Student: The target is a 4-oxalocrotonate tautomerase-like domain-containing protein from Actinomycetes: MVSVVATTDLPLERVDIPQFVDRLGEAARIGLGLPPGLRSVYLVPLTKEYTTAKDGFEATIVLYSAPGKTLEQKRAAIADLNSVVQSYDWGGDAKVVVIIKEHEPENVGVNGVLRWDTLNQPSE

The starting nanobody, numbered sequentially along its chain, is: QVQLVESGGGMVQPGGSLRLSCAASGFTLLFYDMSWVRRAPGKGPEWVSTISAYDGTINYADSVKGRFTISRDNAKNTLYLQMNSLKPEDTALYYCAARLRFRHKAHWGQGTQVTVSS

Modelled complex:
């Protein structure tokens, strides 16, 4: 599972948003070598007045992932996410920052259960 | 480094078939518009087919519709062109190209020769 949180002032009215969300998710999933369907994508749009003054646009994309991804997988995810963003006409330059945050099982809960407890549950 | 390498060309008689491959390295071809373009002797480049990065939509030049099929294998990072019912006018150097739609620079392979003659 990878969770993708993309915070951006990109002018999203210029694109098919469901398609963009899907392509961001696929870029992260394929780059990190995950099976189909193991990704959640959150697009957090901001207008320019809520971001630092600048020419052009920016997106910061945070990937929350279990540990164990290789350097090559991280390179691929970063490159693929950038390719997706750069394939659209935003009407200005887009700066893309990707941050990969790995989380240990003792720091992740799913539906009220700590992941460490699930992985380390005694048989009896 | 970005690289595209075509293969599968050769000599074939009219009515024959060939399958061209284009292996991509240094980038993930799924996120690029991928095209086949050919250059016949003494002619300029002619677009053959494109598969869209956005939704997988496929388009063909009228001259090849019904005879050629573009496809990709994302696991192998490879683009294909299945060419059936080949005609002498299909003789050309075939290139694959990768492009991000709103950027100027495309990546090109070196090409693979297809020759259709008796």
């Amino acid at each position: 599972m990878v969770s993708v949180v993309a915070t951006t002032d990109l002018p999203l009215e210029r694109v098919d948003i469901p398609q963009f969300v899907d392509r961001l998710g696929e870029a992260a999933r394929i780059g990190l070598g995950l099976p189909p369907g193991l990704r959640s994508v959150y697009l957090v749009p901001l207008t320019k007045e809520y971001t630092t003054a600048k020419d052009g646009f920016e997106a910061t994309i945070v990937l929350y992932s279990a540990p164990g991804k290789t350097l090559e997988q991280k390179r691929a995810a970063i490159a693929d996410l950038n390719s997706v963003v750069q394939s659209y006409d935003w009407g200005g330059d887009a700066k893309v920052v990707v941050i990969i945050k790995e989380h240990e099982p003792e720091n992740v809960g799913v539906n009220g259960v700590l992941r460490w407890d699930t992985l380390n549950q005694p048989s009896e | 480094q970005v690289q595209l390498v075509e293969s599968g060309g050769g000599m074939v008689q009219p009515g024959g078939s060939l399958r061209l491959s284009c292996a991509a390295s240094g980038f993930t071809l799924l996120f690029y518009d991928m095209s086949w373009v050919r250059r016949a002797p003494g002619k300029g480049p002619e677009w053959v087919s494109t598969i869209s990065a956005y939704d997988g939509t496929i388009n063909y030049a009228d001259s090849v519709k019904g005879r050629f099929t573009i496809s990709r294998d994302n696991a192998k990072n490879t683009l294909y062109l299945q060419m059936n019912s080949l005609k002498p006018e299909d003789t050309a150097l075939y290139y694959c190209a990768a492009r991000l739609r709103f950027r100027h620079k495309a990546h090109w392979g070196q090409g693979t020769q297809v020759t259709v003659s008796s």

Tutor: Every structure and binding outcome here is computed rather than measured.

Student: The first trial changes the binder's Tyr54 to Val and Thr57 to Ser in CDR2, and Phe102 to Pro in CDR3. What happens?

Tutor: Predicted affinity rises, and this variant becomes the template, the best design so far, on which further mutations are made. The contacts don't explain the gain. Tyr54 lies against the target's Gln19, Arg23, Ser87 and Tyr88 and hydrogen-bonds to the Ser87 backbone, whereas Val54 reaches only Gln19. Pro102 gives up the phenylalanine's contact with target Tyr88 and Asp89, and position 57 has no lasting contact either way. No single mutation can take the credit.

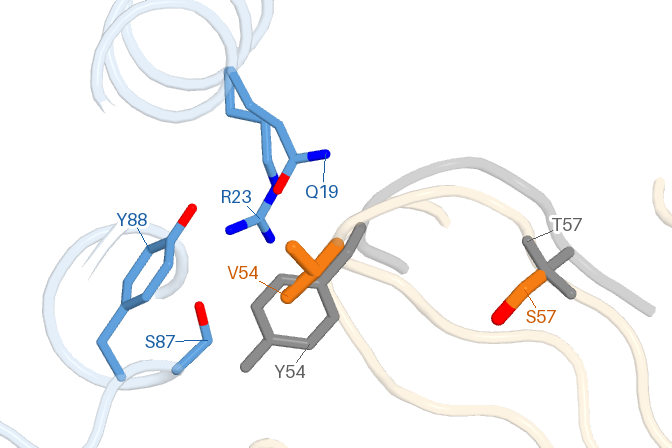
Tyr54 to Val and Thr57 to Ser, with old side chains gray, new ones orange, and target Gln19, Arg23, Ser87 and Tyr88 blue. The close-ups each come from a single predicted structure, whose polar contacts are dashed; the text counts only contacts that most of the models share.

Student: What about the binder's Arg101 to Thr, in CDR3?

Tutor: It is far inferior by the score. Arg101 rests against target Ser87, while the threonine variant has no reliably predicted placement. A short, branched side chain may suit this loop poorly in the current template.

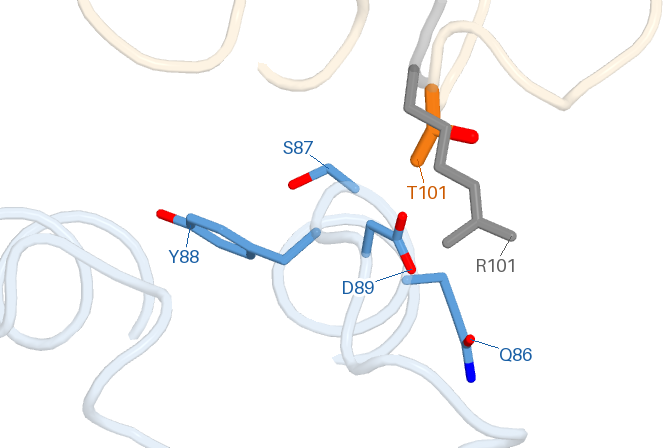
Arg101 to Thr, overlaid on the template's pose beside target Gln86, Ser87, Tyr88 and Asp89.

Student: And Arg101 to Gly?

Tutor: Predicted affinity again falls sharply, so arginine stays. No convincing complex emerges. Glycine removes the side chain that meets target Ser87 and allows more backbone motion, and either effect could contribute.

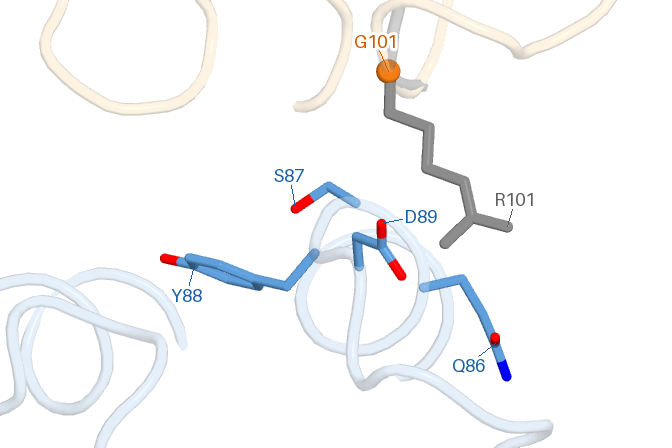
Arg101 to Gly, superimposed on the template's pose near target Gln86, Ser87, Tyr88 and Asp89.

Student: How does Tyr32 to Trp fare, in the binder's CDR1?

Tutor: The modelled interface improves, and Trp32 joins the template. Tyrosine only grazes Ser83, on a target helix, but tryptophan hydrogen-bonds to it, plausibly because its ring NH is better placed. Elsewhere, binder Arg101 gains a hydrogen bond to the target's Gln86 backbone, although Val54 loses its packing against target Gln19, and Leu100 against target Ser87.

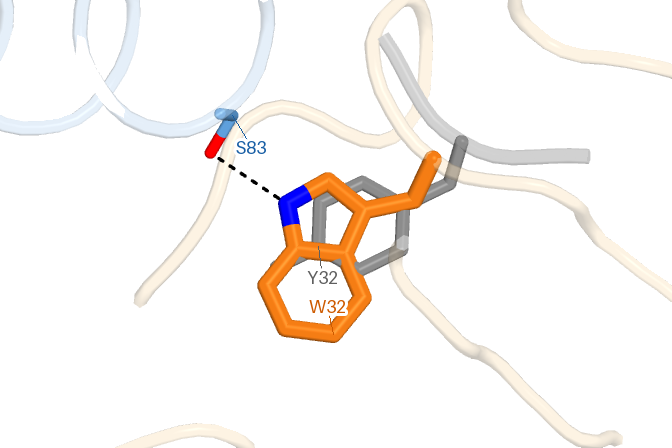
Tyr32 to Trp, shown with target Ser83.

Student: The next trial changes binder Val54 to Tyr, the starting residue.

Tutor: This is expected to be a stronger binder, and it becomes the template. Valine by now touches target Tyr88 and bonds to Gln19 through its own backbone. Tyrosine spreads across Gln19, Arg23, Ser87 and Tyr88, and hydrogen-bonds to the Ser87 backbone. In CDR3, Leu100 regains target Ser87, and Arg101 adds packing and a hydrogen bond at target Tyr88. A broad ring with a polar tip seems to suit this patch, which suggests that the first trial gains despite its valine.

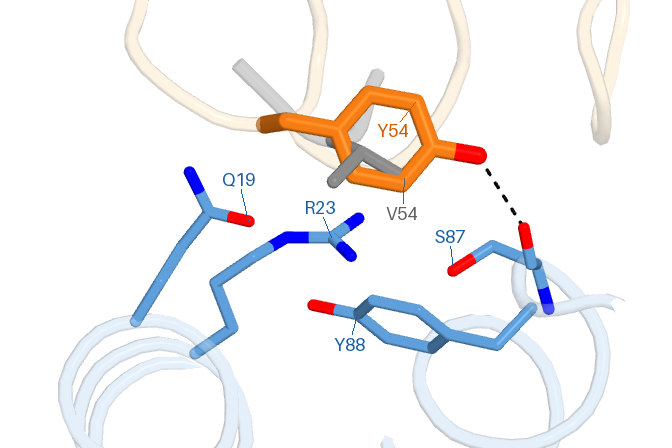
Val54 to Tyr among target Gln19, Arg23, Ser87 and Tyr88.

Student: What if the binder takes Asp55 to Ser, Leu100 to Tyr and Arg101 to Val together?

Tutor: The modelled interface deteriorates severely, and no dependable pose remains. In the template, Asp55 in CDR2 brushes target Gln19, Leu100 covers target Ser83, Gln86 and Ser87, and Arg101 bonds to the target backbone at Gln86 and Tyr88. Tyrosine might crowd the helix, and valine's side chain cannot hydrogen-bond, but the effects can't be separated.

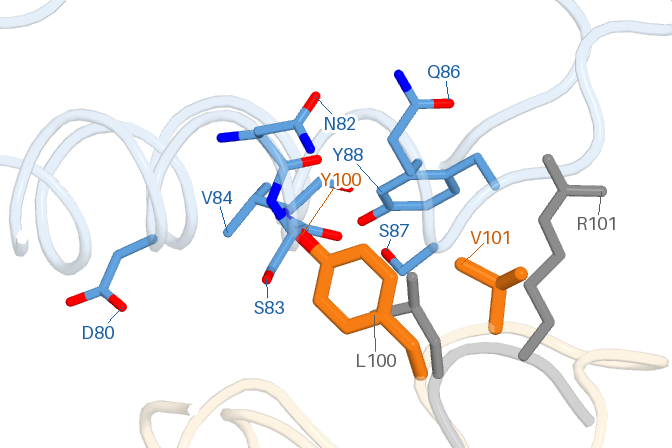
Leu100 to Tyr and Arg101 to Val, laid onto the template's pose near target Ser83, Gln86, Ser87 and Tyr88.

Student: Back in CDR1, what does Asp33 to Asn do?

Tutor: The variant is superior by the score, so Asn33 is carried forward. Neither residue touches the target consistently, so the contacts offer no explanation. Removing a negative charge while keeping the size might help indirectly, through electrostatics or loop shape.

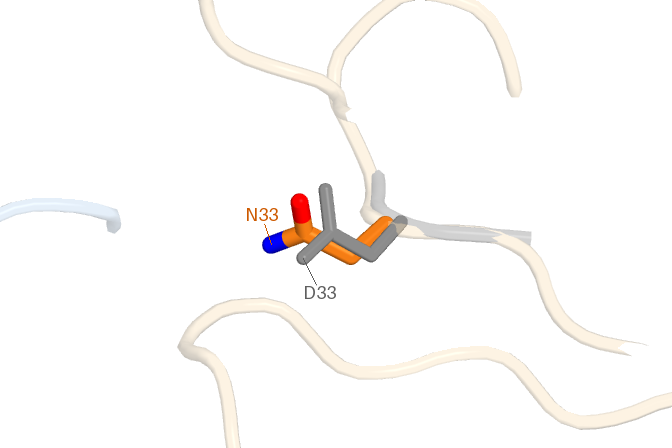
Asp33 to Asn, with no target residue near enough to draw.

Student: And Phe31 to Arg, in the same loop?

Tutor: Predicted affinity falls steeply. Phe31 nestles among target Glu26, Ala27, Asp80 and Val84, spanning helical stretches, while its backbone bonds to target Arg23. The arginine variant cannot be placed with confidence. Despite the nearby acids, this spot probably prefers a flat, nonpolar ring against Ala27 and Val84.

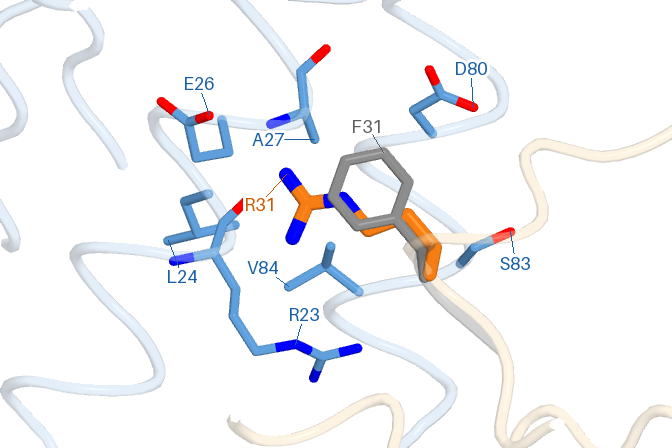
Phe31 to Arg, overlaid on the template's pose among target Arg23, Glu26, Ala27, Asp80 and Val84.

Student: How about combining the binder mutations Tyr54 to Ile, Leu100 to Arg and Arg101 to Asn?

Tutor: That is expected to be a weaker binder, so the template stands. Ile54 still meets target Arg23, Ser87 and Tyr88 but lacks Tyr54's hydrogen bonds. Arg100 only skims the helix that leucine sits against, and Asn101 keeps the bond to target Gln86 but loses Tyr88. Binder Arg103 gains a salt bridge with target Asp89, apparently too little to compensate. Which mutation costs most is unclear.

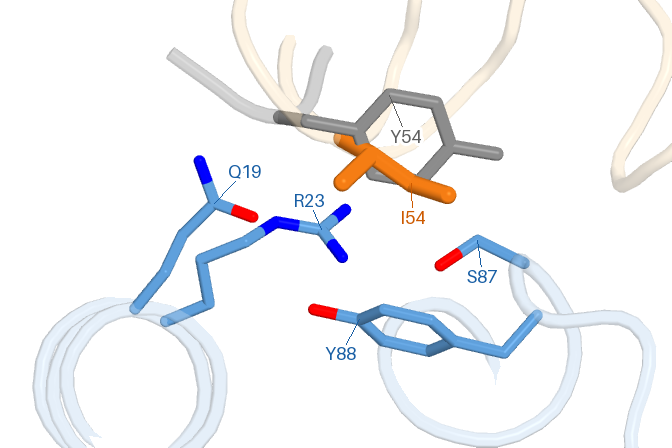
Tyr54 to Ile beside target Gln19, Arg23, Ser87 and Tyr88.

Student: What comes of the binder's Asp55 to Glu alone?

Tutor: It is much inferior by the score. Where aspartate hardly reaches target Gln19, the longer glutamate forms a salt bridge with target Arg23. However, the backbones of binder Phe31 and Ala53 lose their hydrogen bonds to that arginine, and Tyr54 loses its bond to target Ser87. The new pairing may draw Arg23 out of a more useful arrangement.

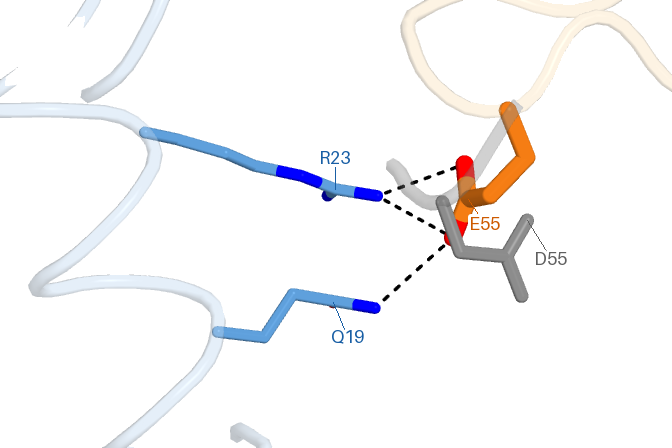
Asp55 to Glu, shown with target Gln19 and Arg23.

Student: And binder Arg101 to Ser?

Tutor: Predicted affinity is about unchanged, and the template keeps arginine. Serine still touches target Ser87 but drops the bonds to the Gln86 and Tyr88 backbones. Binder Trp32 also loses its bond to target Ser83, while binder Arg103 picks up contact with target Asp89. Arginine's length and charge therefore look dispensable here. Threonine and glycine appear in an earlier template, so their losses may reflect that background or their own backbone preferences.

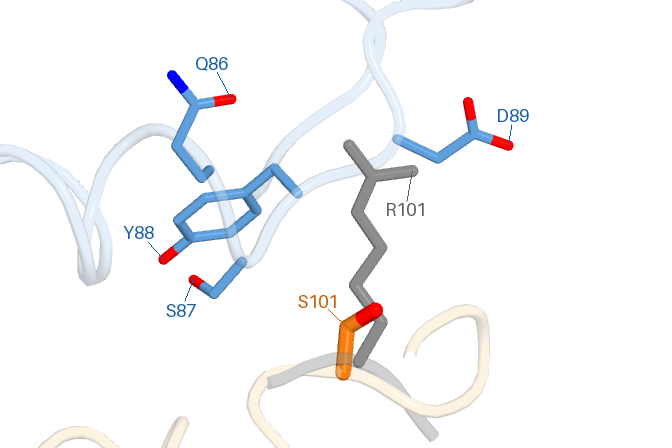
Arg101 to Ser next to target Gln86, Ser87, Tyr88 and Asp89.

Student: Another trial gives the binder Tyr54 to Trp, Asp55 to Leu and Leu100 to Gln.

Tutor: A far weaker binder is expected, with no trustworthy pose to inspect. Tryptophan adds bulk and removes the hydroxyl where Tyr54 bonds to target Ser87. Leucine removes a charge near target Gln19, and glutamine puts a polar group where Leu100 lies along the helix. Any of these could be responsible.

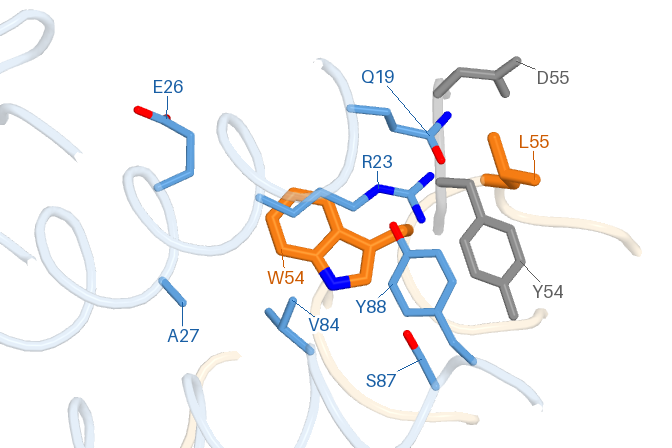
Tyr54 to Trp and Asp55 to Leu, superimposed on the template's pose near target Gln19, Arg23, Ser87 and Tyr88.

Student: What about Leu30 to Tyr, Tyr54 to Phe and Arg101 to Glu, one in each CDR?

Tutor: The modelled interface deteriorates greatly. Tyr30 settles against target Ile30, which leucine only grazes, and binder Arg103 forms a salt bridge with target Asp89. Phe54 keeps the ring packing but, lacking a hydroxyl, loses the bond to target Ser87. Glu101 loses the bonds to target Gln86 and Tyr88, and binder Phe31 its bond to target Arg23. The missing hydrogen bonds may outweigh the gains, though no mutation is isolated.

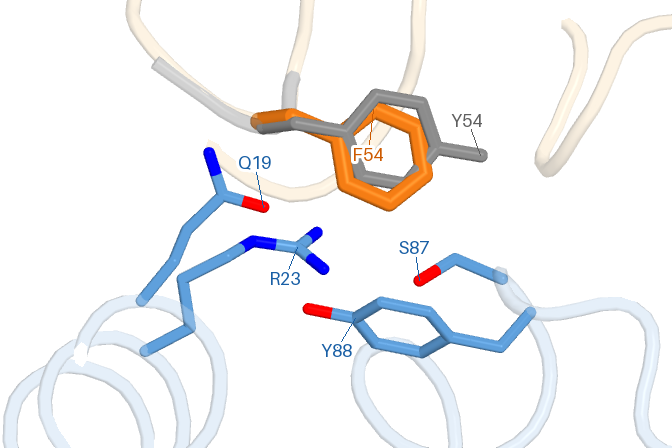
Tyr54 to Phe among target Gln19, Arg23, Ser87 and Tyr88.

Student: How does the binder's Phe31 to Tyr compare?

Tutor: It is inferior by the score. The ring still lies on target Ala27, Asp80 and Val84, and the hydroxyl bonds to the backbone of Glu26 and Ala27. Yet packing against Glu26 disappears, as does binder Trp32's bond to target Ser83. Fitting the hydroxyl may shift the loop, and its new bonds may merely replace ones it would make with water.

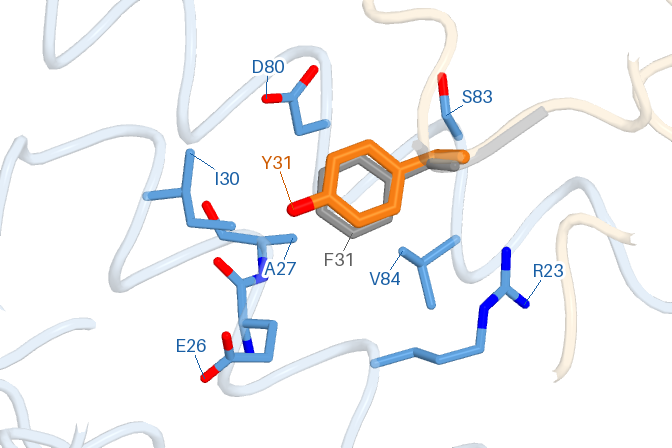
Phe31 to Tyr beside target Glu26, Ala27, Asp80, Ser83 and Val84.

Student: And binder Asp55 to Leu by itself?

Tutor: Predicted affinity falls a long way. Leucine makes fuller contact with target Gln19, but neighbouring Tyr54 leaves target Ser87 for Asp22 and Glu26, and binder Phe31 loses its bond to target Arg23. As with glutamate, a larger residue at 55 seems to gain a local contact by disturbing those around it.

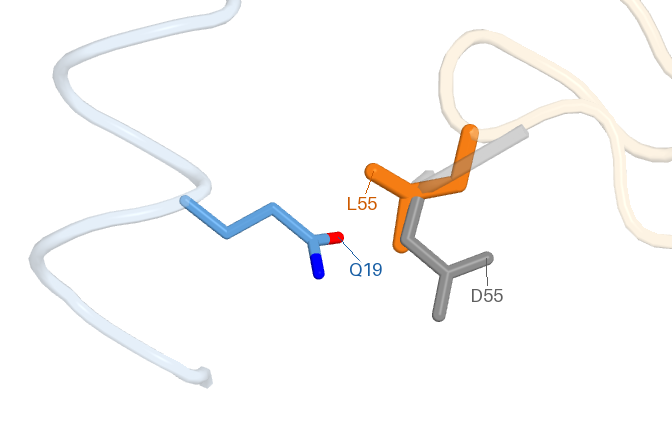
Asp55 to Leu, shown with target Gln19.

Student: What does Phe31 to Glu do to the binder?

Tutor: It is expected to be a much weaker binder, and the prediction settles on no clear complex. The ring that covers target Ala27 and Val84 is gone, and a negative charge would sit near target Glu26 and Asp80. Repulsion is plausible, but arginine also fares badly, so losing the ring is the likelier shared cause.

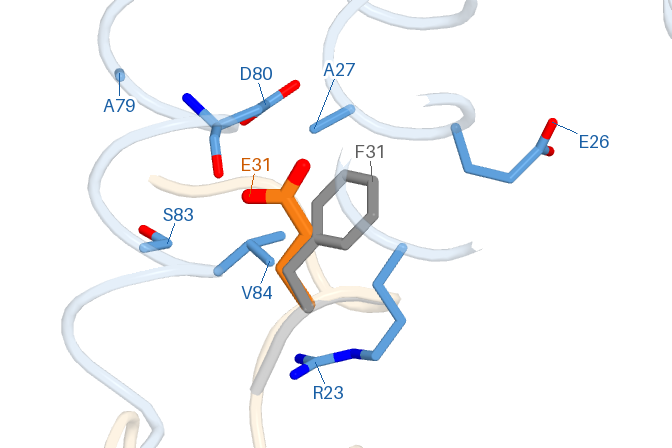
Phe31 to Glu, laid onto the template's pose among target Arg23, Glu26, Ala27, Asp80 and Val84.

Student: Which design ranks highest overall?

Tutor: The template carrying Tyr32 to Trp, Asp33 to Asn, Thr57 to Ser and Phe102 to Pro is far superior to the start by the score, and its interface is confidently predicted. Its sequence is: QVQLVESGGGMVQPGGSLRLSCAASGFTLLFWNMSWVRRAPGKGPEWVSTISAYDGSINYADSVKGRFTISRDNAKNTLYLQMNSLKPEDTALYYCAARLRPRHKAHWGQGTQVTVSS

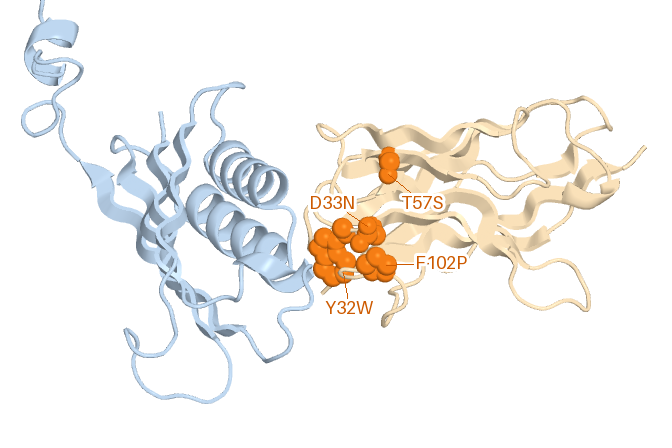
The whole final complex, with the target pale blue, the binder pale orange, and side chains that differ from the start as orange spheres.

Student: So what does this target want from a binder?

Tutor: The predictions favor aromatic and nonpolar side chains laid across its helices and secured by hydrogen bonds. On the binder, that means a nonpolar ring at 31 against target Ala27 and Val84, tryptophan at 32 bonding to target Ser83, and tyrosine at 54 reaching the target's Ser87 backbone. Leu100 lies along target Ser83, Gln86 and Ser87, and Thr28 bonds to target Asp80, though neither is varied alone. Arg101 bonds to the target backbone, but serine does about as well in the final template. Neutral asparagine is preferred to aspartate at 33.

The predictions disfavor a charge or hydroxyl at 31, glutamate or leucine in place of Asp55, and, at least in an early template, threonine or glycine at 101. They also favor preserving the bonds from the binder's Phe31 and Ala53 backbones to target Arg23 over adding a contact that disrupts them.